The binder covered a mostly hydrophobic surface on a thioesterase family protein from Alphaproteobacteria. That surface ran along the target's first helix, rich in isoleucine, valine and leucine, and onto a neighbouring helical patch bearing an arginine.

Here is the target sequence: MNPIIRFVITLVSASLASRVGVDDVTRTRMRVLPNDLDLNLHMTNARYLAIFDIAGMEFMIRAGLGRLMVGRGLRPLIGGRMIRHRFGVRPFERFTVSTRVLCWDDKWFYLDQRMETGRGVAAVVLTKGLVRDAGRAQTVRPDELLRSIGAAREAPSITPEIARWLAAEQMLRVQDDC

We began with this three-helix minibinder of 63 residues: DFEREFQFFVDILLIALDSPPKTMLRKLERLKEEVKKSSSGGSGFLYELVKAVIDLVRKKQNQ

Backbone model:
Amino acid sequence: MNPIIRFVITLVSASLASRVGVDDVTRTRMRVLPNDLDLNLHMTNARYLAIFDIAGMEFMIRAGLGRLMVGRGLRPLIGGRMIRHRFGVRPFERFTVSTRVLCWDDKWFYLDQRMETGRGVAAVVLTKGLVRDAGRAQTVRPDELLRSIGAAREAPSITPEIARWLAAEQMLRVQDDC
Amino acid sequence: DFEREFQFFVDILLIALDSPPKTMLRKLERLKEEVKKSSSGGSGFLYELVKAVIDLVRKKQNQ
């Protein structure tokens, strides 16, 4: 299957699936395609991240953001990611990407995504992302976004792994961060 | 050209995200015909993509 076809089919399937709440876990089923592998039959780092993006889009569509992205011009943006690889995937191997929101603050959502196979979890990623309103040229606060999709609730506490990740990320600051 | 092909791709996603299930097939069938009419060669990919989406929607609606 062509990667573009996989992307479109996954998004259409998500639009037909039952809605999820912000506390739910989505599971996006895929298979390792030849185009996902390099000459050593290993999936490249960039391909892992693209696959996790497809799964993240399923969560967003099923959470009710799909219509807002179309109707209000809301755009998800990735602010940072940390990936831990555990073992390599094999050609044509079936896998499931689980996606869940861990917590959020006044700007960012923090997600845990896992590539699950019959042999265990091949990779884990922490993602921080935000939603931008292109029409208003401003970032949408997570609490405001959740309210707009009928999912308002008090944010969970920032988890220790996210707190430590953010502290380490500060060591990568560029000039305009200070 | 590229801009027209990109618009068809966007149209597939808009139909999937915004249409009730009952009208989604009708809209996709119409889009398939538009892609067929506008393909001046080489765009068999978009036609096959719309066909694959229609098959997916039909399969889902029969469950």

All the structures and changes in binding came from computation, not from measurement. In each round, a script made replacements in the best binder so far, which I'll call the parent sequence.

## Round 1

V10K and A52Q together were predicted to be strongly beneficial. In helix 1, V10 had made no lasting contact, whereas K10 lay against target V70, plausibly using the hydrocarbon stretch of its longer side chain. In helix 3, A52 had grazed target I9, and Q52 also brushed target M1 and I5. Other contacts shifted, including the loss of A16's backbone hydrogen bond to target S15. Neither replacement could be credited alone, and both were carried forward.

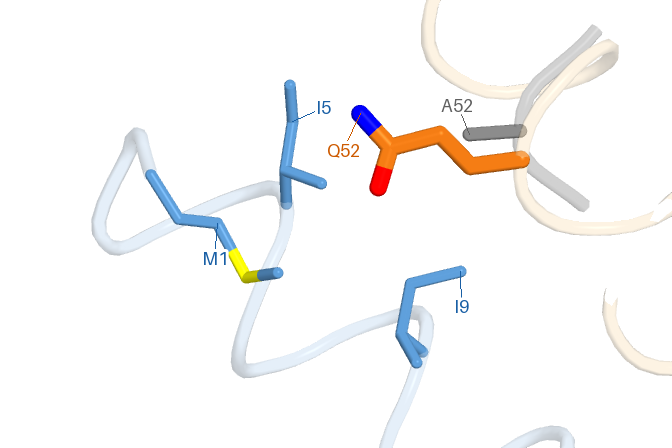
A52Q beside target M1, I5 and I9, with the old side chain gray, the new one orange and the target residues blue. These views use one predicted model apiece and draw its polar contacts as dashes; the text goes by what most predictions agree on, which may be fewer bonds.

## Round 2

With F9I and L56V, the design scored above the parent sequence and took its place. Binder position 9 went from resting on target V8 to skimming target I4 and V8, while position 56 traded target V12, S13 and L16 for target I9. Meanwhile, A16, L17 and V53 picked up target V12, V70 and I9, respectively. Perhaps the smaller side chains let their neighbours settle closer.

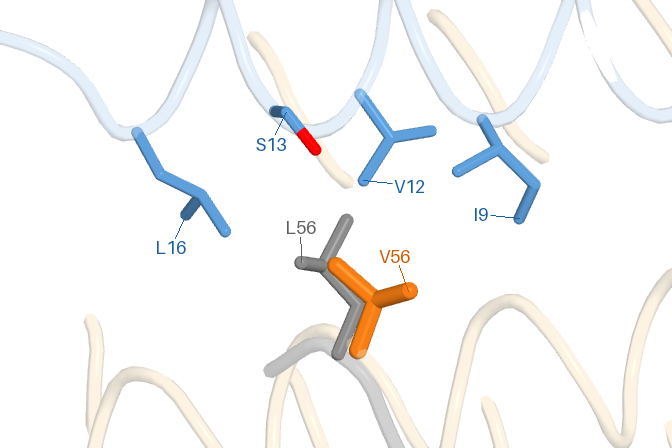
L56V with target I9, V12, S13 and L16.

## Round 3

I12V, L17N, L49K and Q52G were predicted to be strongly deleterious. The model could not place the binder reliably, so we had only the old contacts to go on. L17 had covered target S15, G66 and V70, and L49 had covered target I5 and V8. Polar side chains probably suited those largely nonpolar spots poorly.

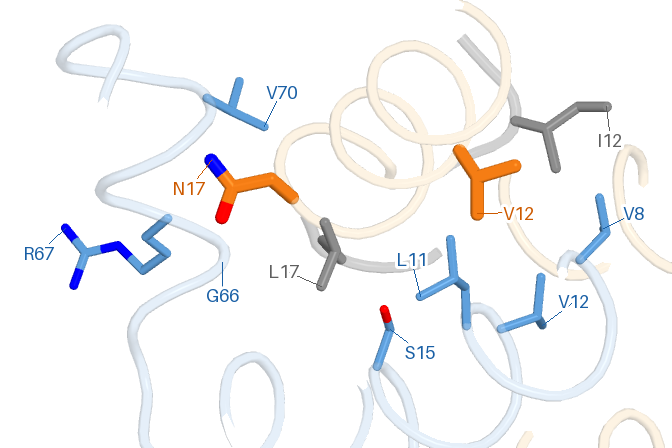
L17N and I12V near target V8, V12, S15, G66 and V70.

## Round 4

L17V and L49E made the design far less likely to bind, by the model. No dependable arrangement of the complex emerged. Valine may have been too short to span target S15 and V70 as leucine had, and glutamate would have brought a charge against target I5 and V8. Either could have been responsible.

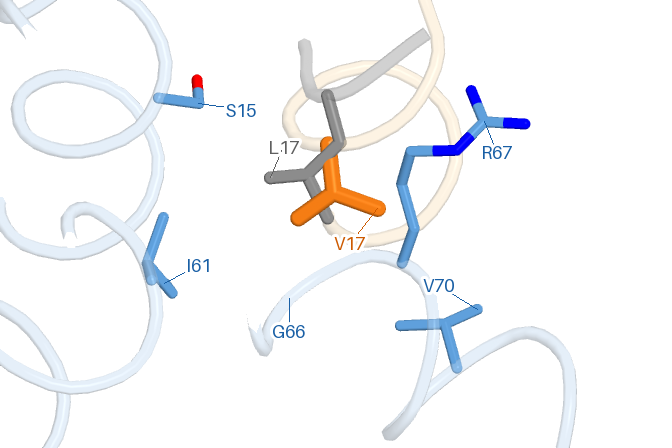
L17V with target S15, I61, G66, R67 and V70.

## Round 5

The pair K10R and F45I was predicted to be neutral. Where K10 had only brushed target V70, R10 hydrogen-bonded to its backbone. I45 kept target N2 but gave up the ring's contacts with target I4 and I5. Gain and loss may have cancelled, and the parent sequence stayed.

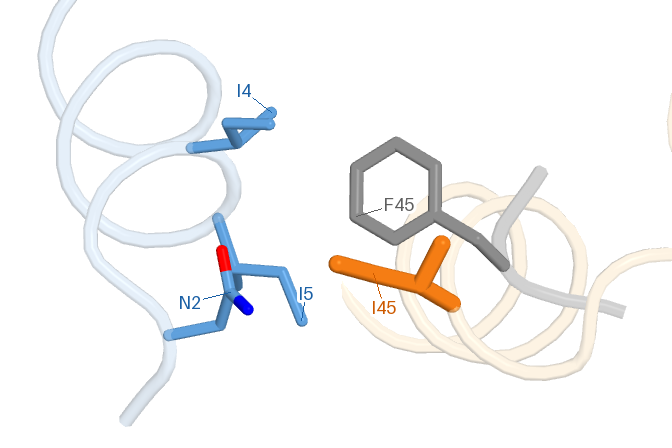
F45I beside target N2, I4 and I5.

## Round 6

Combining K10V, I12Q, L17N and L49F gave a design that scored far below the parent sequence. Its position on the target was uncertain. Asparagine again removed the leucine that had met target G66 and V70, a plausible cost, though the other replacements could also have contributed.

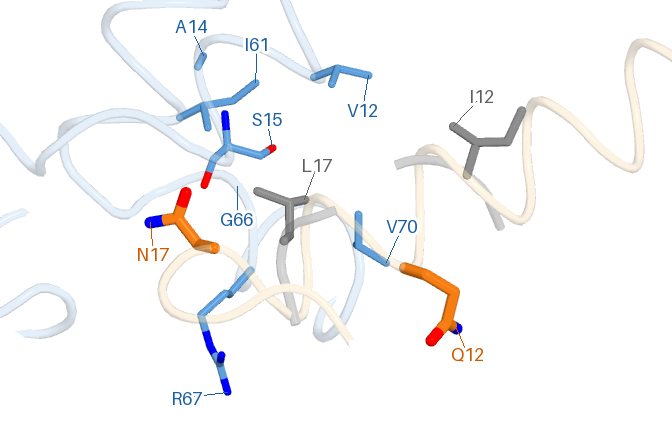
L17N and I12Q near target V12, S15, I61, G66 and V70.

## Round 7

The set I9V, L13D, L17M and K60P was predicted to be highly deleterious, and it gave no trustworthy pose. L13 had rested on target L11 and V70, an unwelcoming setting for a carboxylate. K60 had lain against target L16, and proline, lacking a backbone amide hydrogen, may have frayed that end of helix 3.

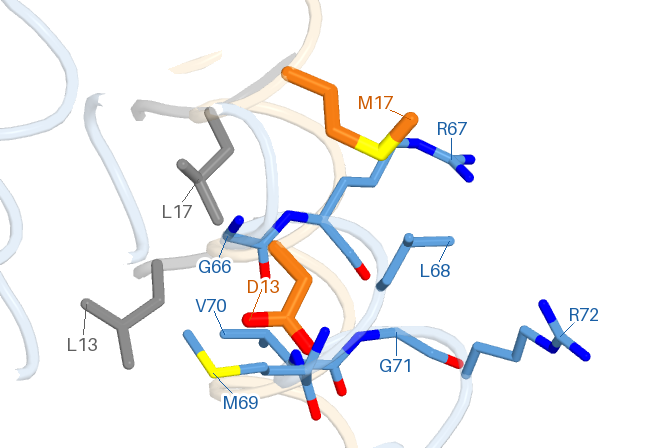
L17M and L13D, laid onto the parent's pose, near target G66, R67, V70 and G71.

## Round 8

F6M, L17F, Q61I and N62A made the design more likely to bind, by the model. F17 kept leucine's contacts with target S15, G66 and V70 and added target I61 and R67. Elsewhere, P21 met target L16 and Q52 settled on target I5. Binder positions 6, 61 and 62 had no sustained contact before or after, so the broader ring was the likeliest explanation, although it was not tested alone. All four replacements entered the parent sequence.

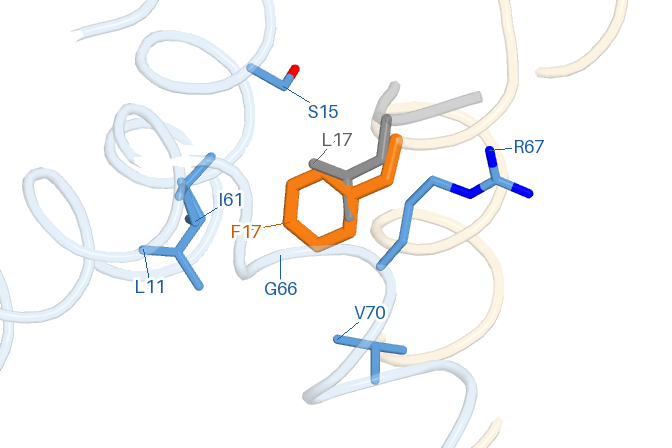
L17F among target L11, S15, I61, G66, R67 and V70.

## Round 9

Next came F8R, S39K, G41P and V56H, which scored far below the parent sequence. The binder could not be placed with confidence. Of the original residues, only V56 had steadily touched the target, at I9, and the contacts did not reveal the cause.

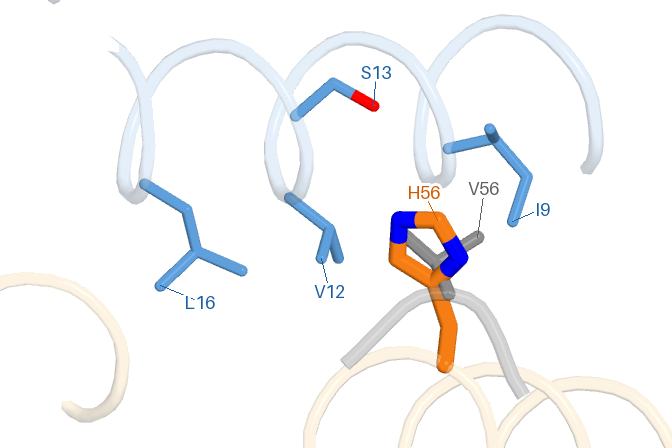
V56H with target I9, V12, S13 and L16.

## Round 10

I12L, L14V, V53I and V57N left the design much less likely to bind, by the model, with no reliable pose. L14 had leaned on target V70, V53 on target I9 and V12, and V57 lightly on target V12 and L16. Reshaping these contacts while adding a polar asparagine may have spoiled the fit.

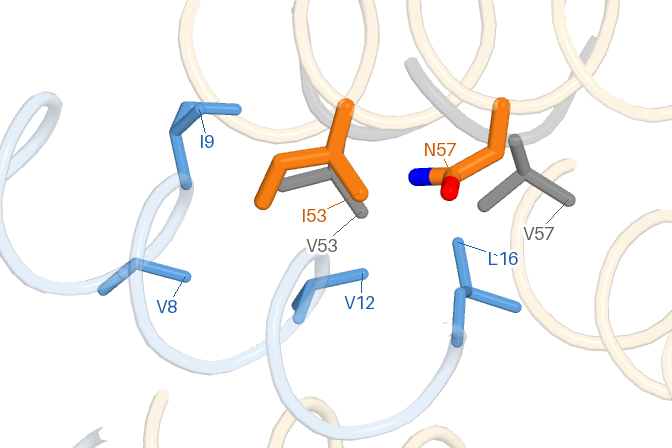
V53I and V57N, laid onto the parent's pose, with target V8, I9, V12 and L16.

## Round 11

With S39K, G41P, I54M and V56F, the design scored about level with the parent sequence and was not kept. F56 held on to target I9 and added target S13, but F17 lost target R67 and P21 lost target L16. The other replacements made no regular contact. S39K and G41P, both present in round 9, were thus tolerated here.

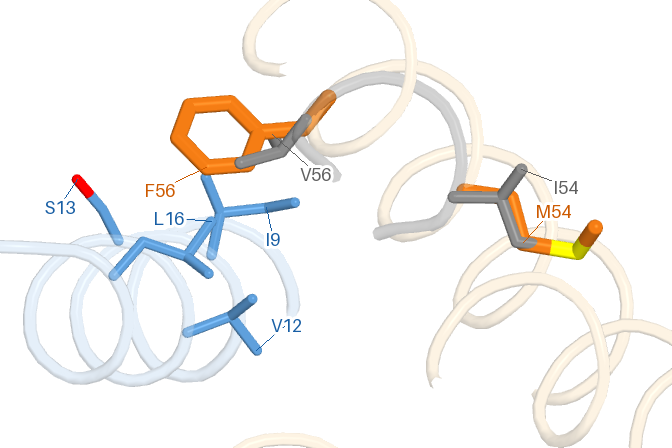
V56F and I54M with target I9, V12, S13 and L16.

## Round 12

F17Y with D18E was predicted to be deleterious. Tyrosine touched the same target residues as phenylalanine, but D18's salt bridge to target R67 dwindled to a glancing contact with E18. Keeping the charge had not been enough to keep the bridge. That loss may explain the result, though the added hydroxyl could also have carried a cost.

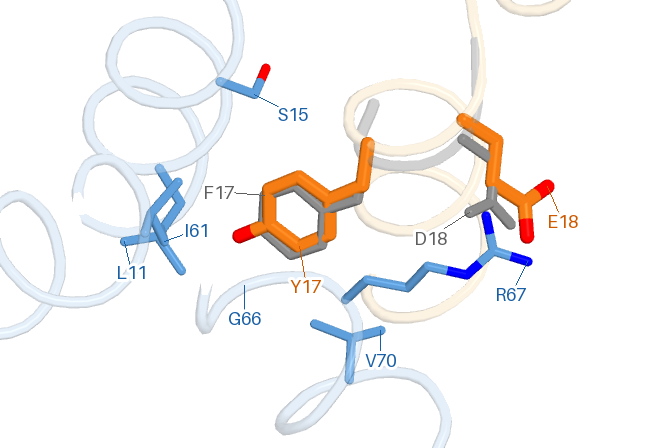
F17Y and D18E near target S15, I61, G66, R67 and V70.

## Round 13

D1S and E33K were predicted to be neutral. Neither position, at the binder's N-terminus and in helix 2, engaged the target before or after, and the parent sequence was unchanged.

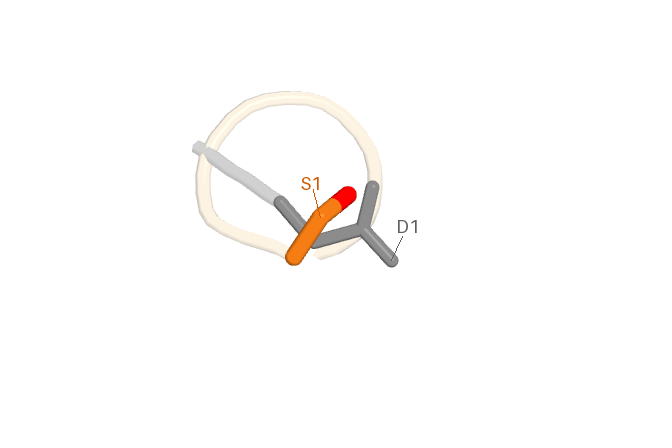
D1S, with no target residue near enough to draw.

## Round 14

The variant carrying K10L, L14M, F17W and F45N scored far below the parent sequence. W17 reached target L11 and hydrogen-bonded to target S15 while losing target R67, and M14 retained target V70. However, L10 let go of target V70, and N45 abandoned target I4 and I5. The lost packing probably outweighed anything tryptophan offered.

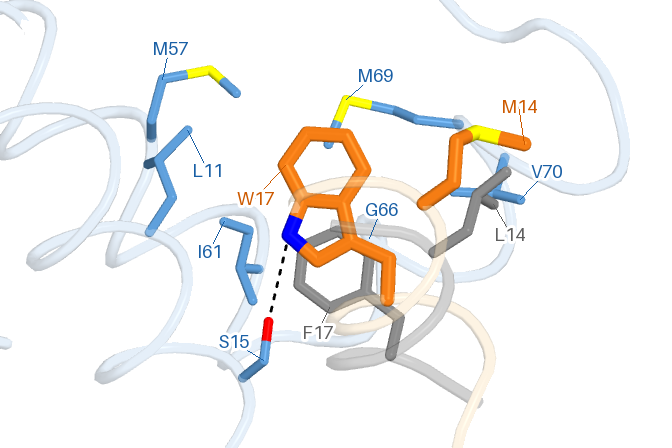
F17W and L14M among target L11, S15, I61, G66 and V70.

## Round 15

M6L, T23I, S39K and V56H left the design about as likely to bind, by the model, and were not adopted. H56 kept valine's contact with target I9 and added a hydrogen bond to target S13, while V53 slipped off target I9. The other replaced positions formed no steady contacts. With histidine tolerated here, suspicion for round 9 fell on F8R, or on that particular combination.

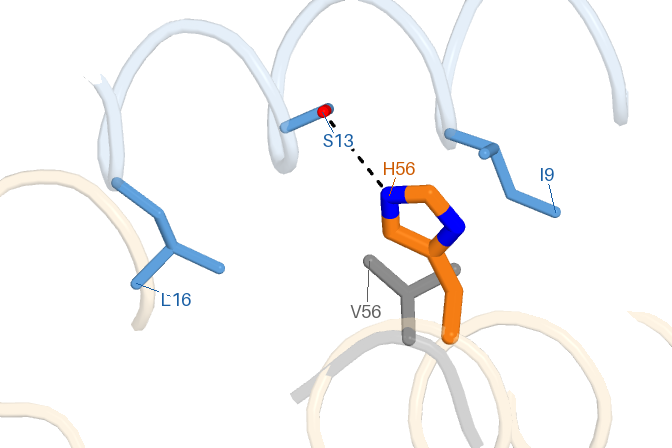
V56H beside target I9, S13 and L16.

## Round 16

Together, A16Y, E48P, L49M and Q52H were predicted to be severely deleterious. The model found no convincing placement. Little A16 had sat against target V12, where tyrosine may not have fitted. Proline may also have distorted helix 3 just where L49 and Q52 had met target I5.

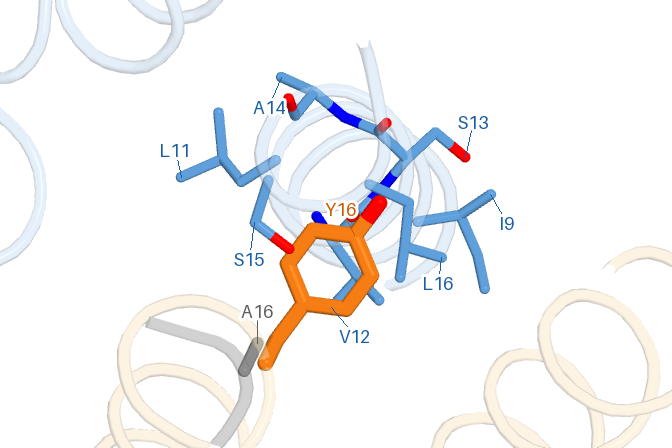
A16Y, laid onto the parent's pose, near target L11, V12, S15 and L16.

## Round 17

After L14D, D18H, M24I and V57L, the design was far less likely to bind, by the model. Position 14 loosened its hold on target V70, as did position 24 on target L16. H18 lay against target R67 and V70, but the salt bridge was gone. New contacts, including closer packing of L57 on target V12 and L16, apparently did not compensate.

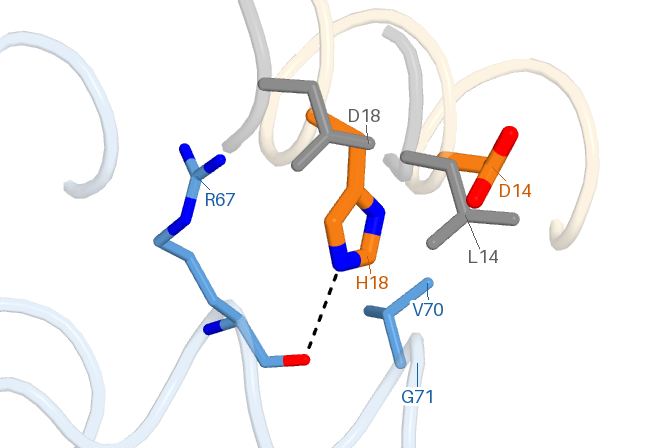
D18H and L14D with target R67, V70 and G71.

## Round 18

L13R, L14Y, D18N and F45L scored far below the parent sequence. R13 still met target L11 and V70, but brought a charge to those hydrophobic side chains. Y14 only grazed target V70, uncharged N18 lost the salt bridge to target R67, and L45 lost target I4. Any of these could have contributed.

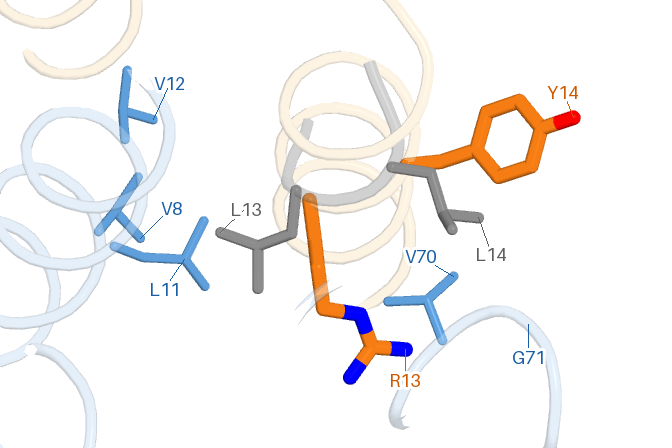
L13R and L14Y near target V8, L11, V12, V70 and G71.

## What the predictions favored

The best design came from round 8 and scored far above the start, with a confidently modelled interface. It carried F6M, F9I, V10K, L17F, A52Q, L56V, Q61I and N62A.

Here is its sequence: DFEREMQFIKDILLIAFDSPPKTMLRKLERLKEEVKKSSSGGSGFLYELVKQVIDVVRKKIAQ

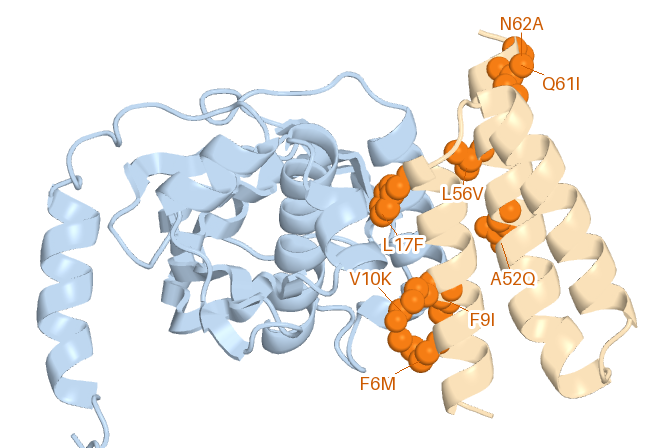
The whole final complex, with the target pale blue, the binder pale orange and the side chains that differ from the start as orange spheres.

So what did this target want? Replacements always came in groups, so these preferences are inferences. On binder helix 1, the predictions favored phenylalanine at 17, spread across target S15, I61, G66, R67 and V70, beside aspartate at 18 for the salt bridge to target R67. They also favored lysine at 10 and leucines at 13 and 14 around target V70, with a small residue at 16 against target V12.

Along the target's first helix, they favored mostly hydrophobic cover: F45 on target I4 and I5, L49 on target I5 and V8, V53 on target I9 and V12, and M24 on target L16. Binder position 56 was more forgiving, accepting valine, phenylalanine or histidine.

The predictions argued against charges at binder positions 13, 14 and 49, small or polar residues at 17, proline well within helix 3, and giving up the salt bridge. Above all, they favored keeping hydrophobic packing intact over trading it for an extra hydrogen bond.